The binder covered a surface of a bacterial CoA-binding protein where strands, helices and loops come together, offering a strand edge, a nonpolar patch and several charged side chains. All structures and binding effects described here were predicted by computation, not measured.

Target sequence: MRTIAVVGLSDRPDRESHIVAAYLQRHGYRIVPVNPAVREVLGERSYPDLAAIPPEVAIDVVDVFRKPEFIPAVVDDAIARGARAVWMQLGLAHNAAAEKARAAGLAVVMDRCIKVEHARWAAAHPHGQP

Starting minibinder, 66 residues: RPPFPADAGITVEKEVPQRDPNGDPAVPDYVTLYLRDERGHRLSVEAAPDRAASAYLLIRDLLAPR

The two are predicted to dock like this:
Amino acid sequence: MRTIAVVGLSDRPDRESHIVAAYLQRHGYRIVPVNPAVREVLGERSYPDLAAIPPEVAIDVVDVFRKPEFIPAVVDDAIARGARAVWMQLGLAHNAAAEKARAAGLAVVMDRCIKVEHARWAAAHPHGQP
Amino acid sequence: RPPFPADAGITVEKEVPQRDPNGDPAVPDYVTLYLRDERGHRLSVEAAPDRAASAYLLIRDLLAPR
Repeated sequence: MRTIAVVGLSDRPDRESHIVAAYLQRHGYRIVPVNPAVREVLGERSYPDLAAIPPEVAIDVVDVFRKPEFIPAVVDDAIARGARAVWMQLGLAHNAAAEKARAAGLAVVMDRCIKVEHARWAAAHPHGQP
Repeated sequence: RPPFPADAGITVEKEVPQRDPNGDPAVPDYVTLYLRDERGHRLSVEAAPDRAASAYLLIRDLLAPR
């Protein structure tokens, strides 16, 4: 099971962070919302930051929907929590934060939507053809 | 040009970036993995050189159909 902490996950259904998180949940990923302004999203308890997520929850990917000036702090938290990857959503990138994450052993994706990539790669792996 | 083994319909190319390679002699190296499908779609994944294989496997598994 893959667990994705979604930082900046909105409780408004028309926001990209919500649309992406709902997509991932439908496709079998565990979603952990991270947003201090929200108590619950998509039936999951929201946490104010990554550090507040119970330590028994292994975080595979931190999916970031925050303005670039906040990305370094999110990356610091992702490293401290032992995340395996940081994914900065479409339109979001931060080269210095990416350098820090890579140096700590995390995989980094920037400026891409994880939902779009998941959908494209699923379509690109056709089922076996007799 | 050391490639990773190809999986069904996925190719991976590793590239060591040439951007500002010695502006700061202490700047850590990294690699960019280009995950490409048969249709030419490409995703760039960045990782430390000694983490390249695990980064590839993580992202490939993340994007695999469920």

The binder's third strand paired with the target's backbone at V108. Its helix lay across target residues Y29, V61, W87 and I114, while its first two strands and the helix end gathered around the target's W121. Each trial was built on, and compared with, the best design up to that point, called the parent.

## Trial 1: E46D

E46D, when placed in the parent, shifted predicted binding unfavorably. On the binder's third strand, E46 formed a salt bridge with target R102 and a backbone hydrogen bond with target V108. Aspartate kept both, so the contacts did not explain the loss, though its shorter reach may have strained the charge pairing.

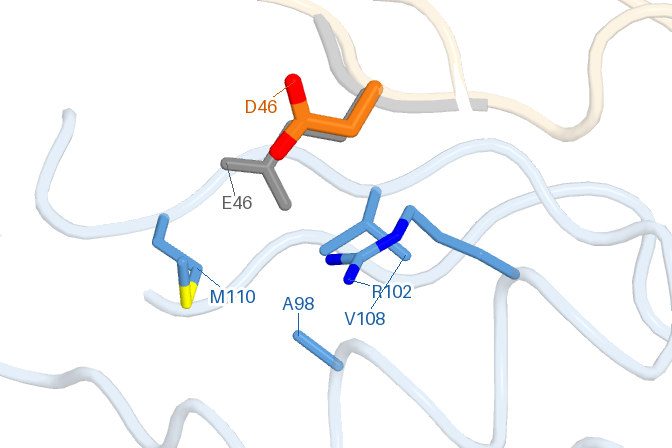
E46D beside target A98, R102, V108 and M110, with the old side chain gray, the new one orange and target residues blue. These views use one predicted model apiece and draw its polar contacts as dashes; the text goes by what most predictions agree on, which may be fewer bonds.

## Trial 2: A48F

A48F was likely to be strongly detrimental to binding, relative to the parent. The binder's A48 sat in a loop and only grazed target R102. With phenylalanine there, the complex could not be modelled reliably, perhaps because the site had no room for a ring.

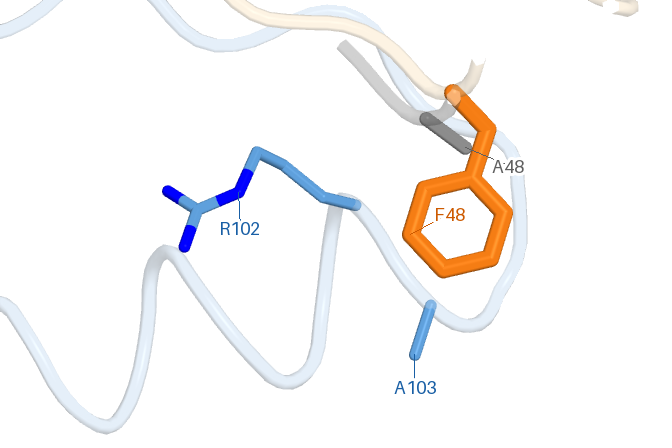
A48F near target R102 and A103.

## Trial 3: D37S and L63I

The D37S/L63I mutant was predicted to bind more avidly than the parent. On the binder's second strand, D37 had rested against target A124, whereas serine met W121. In the helix, changing leucine to isoleucine kept target E117 and W121 but exchanged H118 for W87. Binder L58 also reached target R2, and binder I59 reached W87.

The branched isoleucine may have fitted the aromatic surface better, but neither substitution was tested alone, so the credit could not be divided. Both were carried forward.

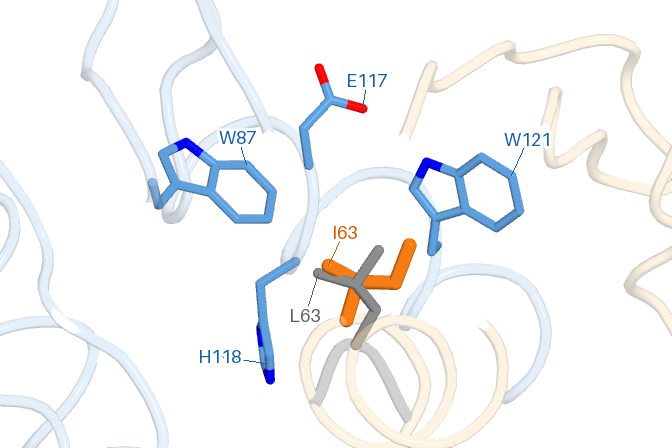
L63I among target W87, E117, H118 and W121.

## Trial 4: L35K

With L35K, predicted affinity for the target worsened sharply. L35, on the binder's second strand, lay against target W121, and the lysine variant had no dependable placement on the target. A charged, flexible side chain was probably a poor replacement for leucine as a cover for the tryptophan ring.

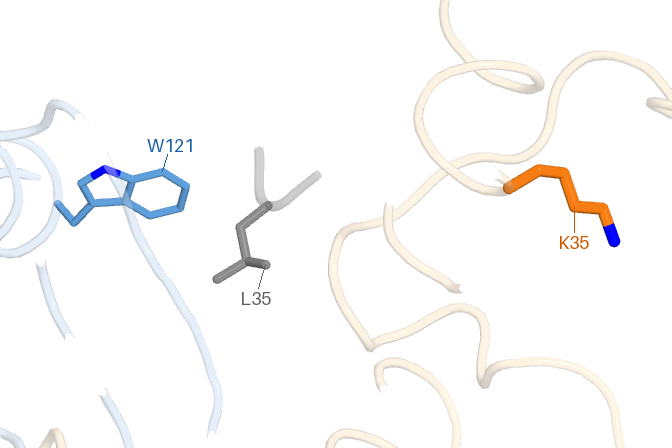
L35K beside target W121, with the variant laid onto the parent's pose.

## Trial 5: L62R

Introducing L62R gave much looser predicted binding. From the binder's helix, L62 nestled among target Y29, V61, W87 and I114, while its backbone hydrogen-bonded to Y29. No trustworthy complex emerged with arginine, whose long, charged side chain presumably could not settle into this nonpolar pocket.

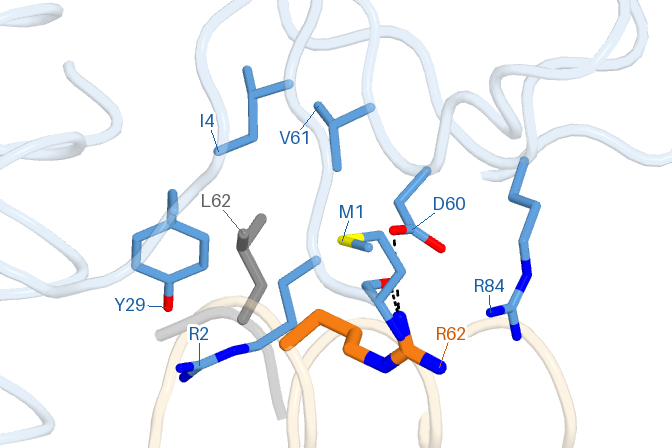
L62R with target M1, R2, I4, Y29, D60, V61 and R84.

## Trial 6: A64I

The computed effect of A64I on binding was about neutral. In the loop after the binder's helix, alanine touched target W121, and isoleucine extended to H125 as well. Binder P65 gained contact with target A122, while binder L58 lost R2. Extra nonpolar bulk fitted here without evident benefit, and the parent was kept.

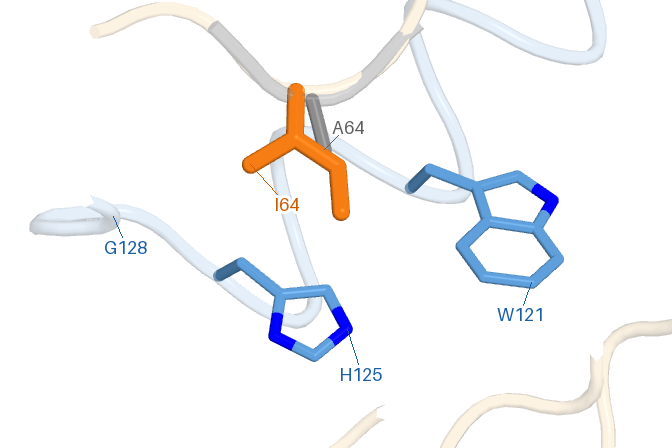
A64I near target W121, H125 and G128.

## Trial 7: R66N

R66N left predicted binding about where it was. The binder's last residue, R66, leaned against target H125 and hydrogen-bonded to it, while asparagine made no lasting contact. A hydrogen bond at a mobile chain end competes with water, which may be why losing it cost so little. The substitution was not carried forward.

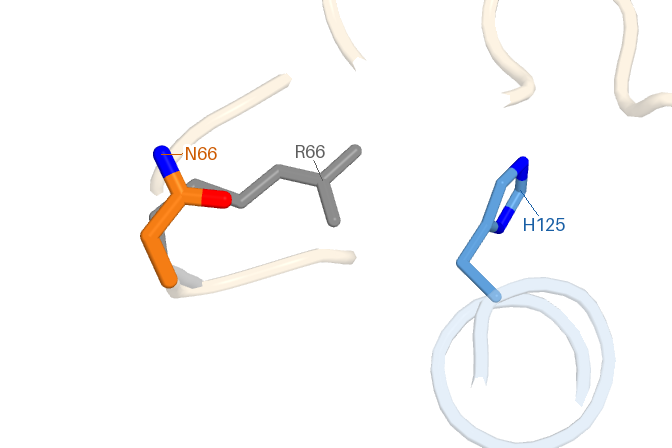
R66N beside target H125.

## Trial 8: E46I

E46I was likely detrimental to binding, relative to the parent. Isoleucine preserved the strand pairing with target V108 and still touched R102, but could not form the salt bridge. Binder V45 also lost target V109 and binder L58 lost R2, although the backbone of binder A8 gained a hydrogen bond to H125. Together with E46D, this suggested that the position needed both the charge and the length of glutamate.

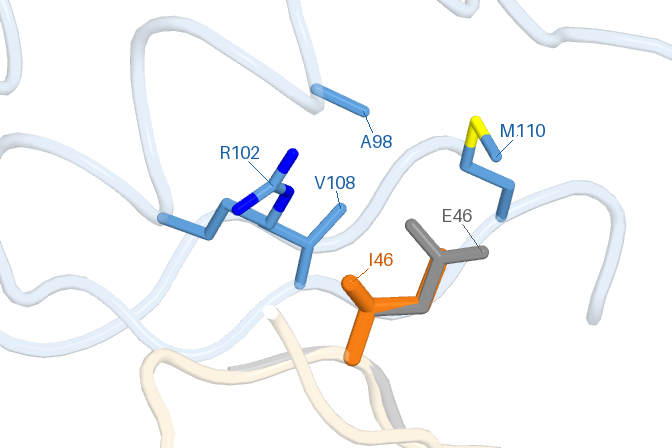
E46I beside target A98, R102, V108 and M110.

## Trial 9: N22R

The N22R mutant was expected to bind more avidly than the parent. Neither asparagine nor arginine held a persistent target contact from this binder loop. The only new interaction was elsewhere, between the backbone of binder A8 and target H125, and it had also appeared with the unfavorable E46I. The contacts therefore offered no clear explanation. N22R joined the parent.

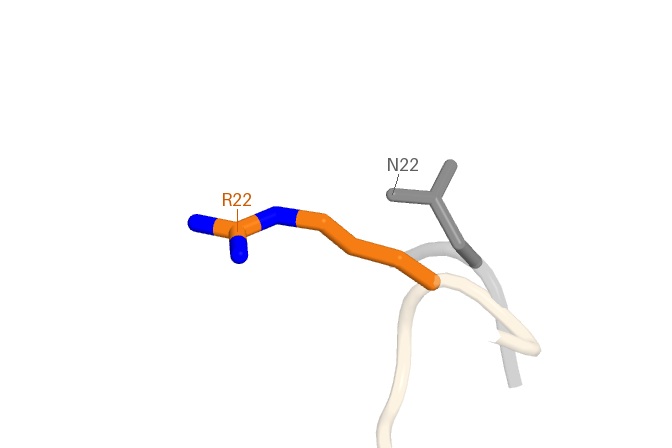
N22R, with no target residue close enough to be drawn.

## Trial 10: L58V

With L58V, predicted affinity was roughly maintained. In the binder's helix, L58 touched target R2, R84 and A85, of which the shorter valine kept only R84. Its neighbor I59 picked up target A107 and V109, possibly making up the difference. The parent retained leucine.

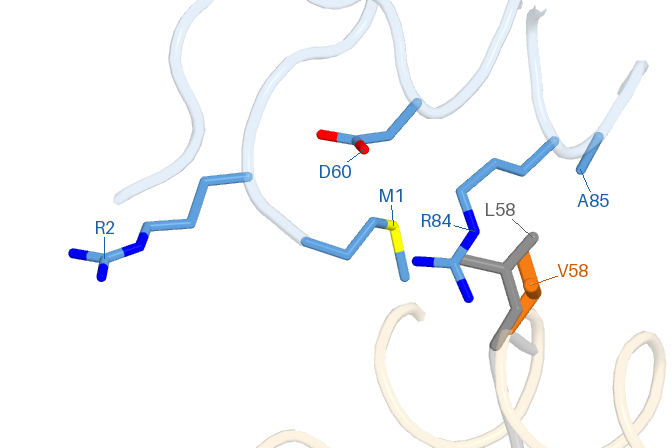
L58V with target M1, R2, D60, R84 and A85.

## Trial 11: P28N and R36Y

Introducing P28N and R36Y together gave looser predicted binding. The binder's loop residue P28 brushed target E99 and A103, and asparagine brushed only E99. On the second strand, arginine and tyrosine alike made only glancing contact with target W121. These marginal contacts explained little. Losing proline's rigidity might have mattered, but neither substitution could be blamed individually.

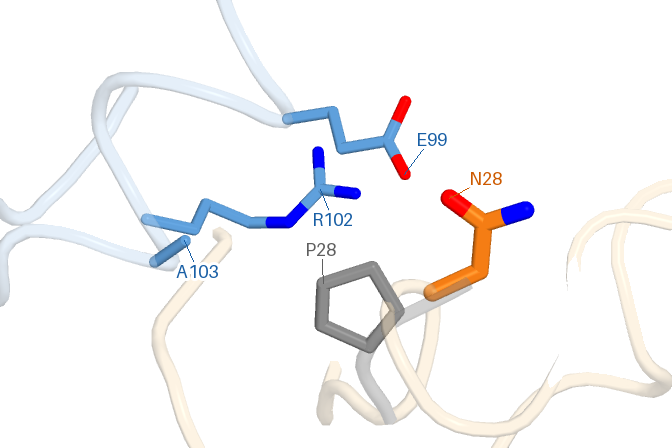
P28N near target E99, R102 and A103.

## Trial 12: L43F

The computed effect of L43F was a reduction in binding. From the binder's third strand, L43 fitted among target W87, R112, E117 and W121. Phenylalanine kept all of these and added V109. Touching more of the target did not mean fitting it better, and the rigid ring may have crowded a space that suited leucine.

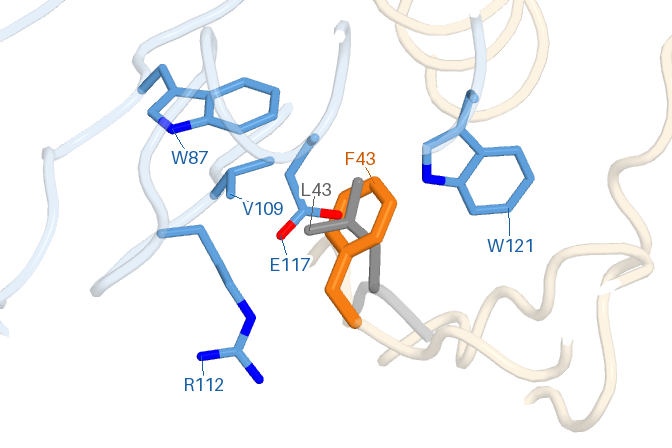
L43F among target W87, V109, R112, E117 and W121.

## Trial 13: I10V

I10V, when placed in the parent, shifted predicted binding favorably. On the binder's first strand, both isoleucine and valine rested against target W121, and the hydrogen bond from binder A8 to target H125 disappeared. The contacts did not account for the gain, though a side chain shorter by one carbon might have sat more easily beside the tryptophan. I10V was carried forward.

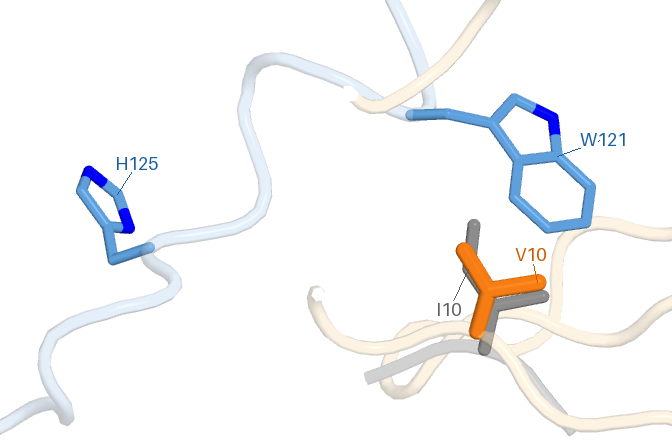
I10V beside target W121 and H125.

## Trial 14: I63T

I63T was likely to be highly detrimental to binding. At the end of the binder's helix, I63 contacted target W87, E117 and W121 and shared a backbone hydrogen bond with A122. The threonine variant could not be positioned with confidence. Threonine branches like isoleucine but is smaller and carries a hydroxyl, so branching alone seemed insufficient without nonpolar bulk.

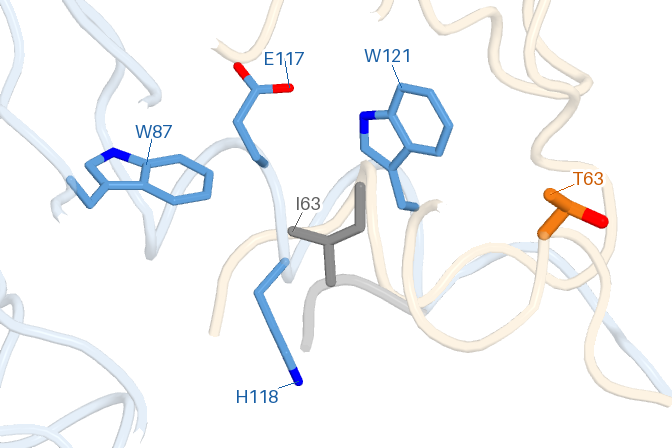
I63T among target W87, E117, H118 and W121, with the variant laid onto the parent's pose.

## Trial 15: Y30D

The Y30D mutant was predicted to bind far less avidly than the parent. Y30, on the binder's second strand, lay against target R102. Aspartate formed a salt bridge with that arginine instead, and binder V45 lost target V109. An aromatic ring offers arginine a broad face, which a small acid apparently could not replace. The new charge may also have competed with binder E46 for R102.

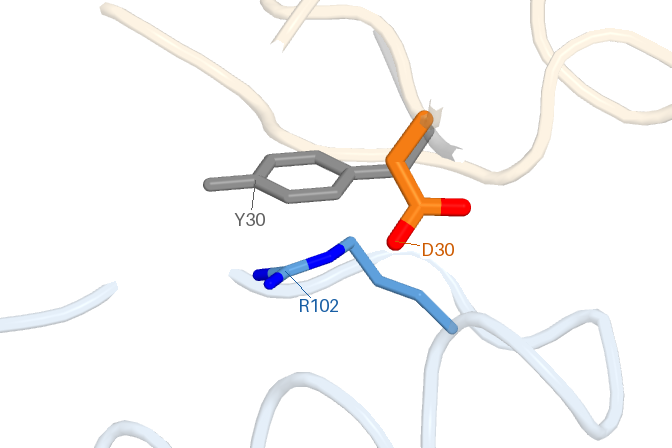
Y30D beside target R102.

## Trial 16: L62E

With L62E, predicted affinity worsened greatly. In the binder's helix, glutamate kept the backbone hydrogen bond to target Y29 and the contact with V61, and formed a salt bridge with R2. However, it gave up leucine's packing with Y29, W87 and I114. New contacts from binder L58 to target A85 and binder I59 to target V109 did not compensate. Since arginine had also fared badly here, the likely problem was losing the nonpolar filling of the pocket, whichever charge replaced it.

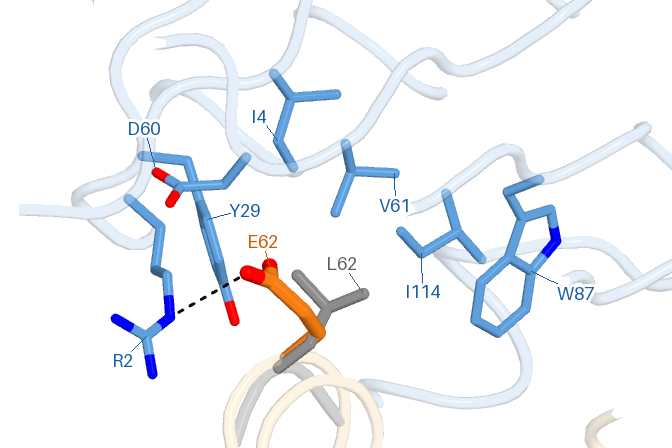
L62E with target R2, I4, Y29, D60, V61, W87 and I114.

## What this target favored

The best design overall carried I10V, N22R, D37S and L63I, and was predicted to bind far better than the starting design, with a confidently modelled interface.

Final sequence: RPPFPADAGVTVEKEVPQRDPRGDPAVPDYVTLYLRSERGHRLSVEAAPDRAASAYLLIRDLIAPR

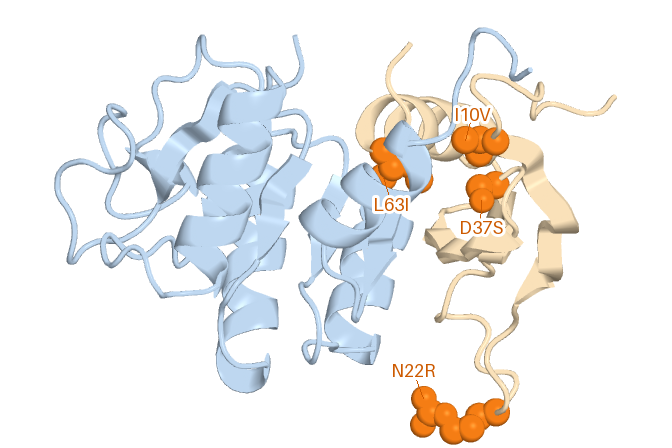
The final complex, with the target pale blue, the binder pale orange and side chains that differ from the start as orange spheres.

The predictions favored aliphatic side chains against the target's nonpolar patch. Binder L62 filled the pocket of target Y29, V61, W87 and I114, binder I63 and L43 each spanned W87 and W121, and binder L35 and V10 covered W121. At the strand edge, they favored glutamate at binder position 46, pairing with the backbone of target V108 and bridging to R102, with tyrosine at binder position 30 against the same arginine. Binder positions 58, 64 and 66 tolerated the substitutions tried. S37 was favored only in combination with I63, and R22 for no evident reason.

The predictions argued against charge at binder positions 35 and 62, a small polar residue at 63, phenylalanine at 43 or 48, and shortening or neutralizing E46. Above all, they disfavored trading a well-fitted nonpolar or aromatic side chain for a new salt bridge, as at positions 30 and 62.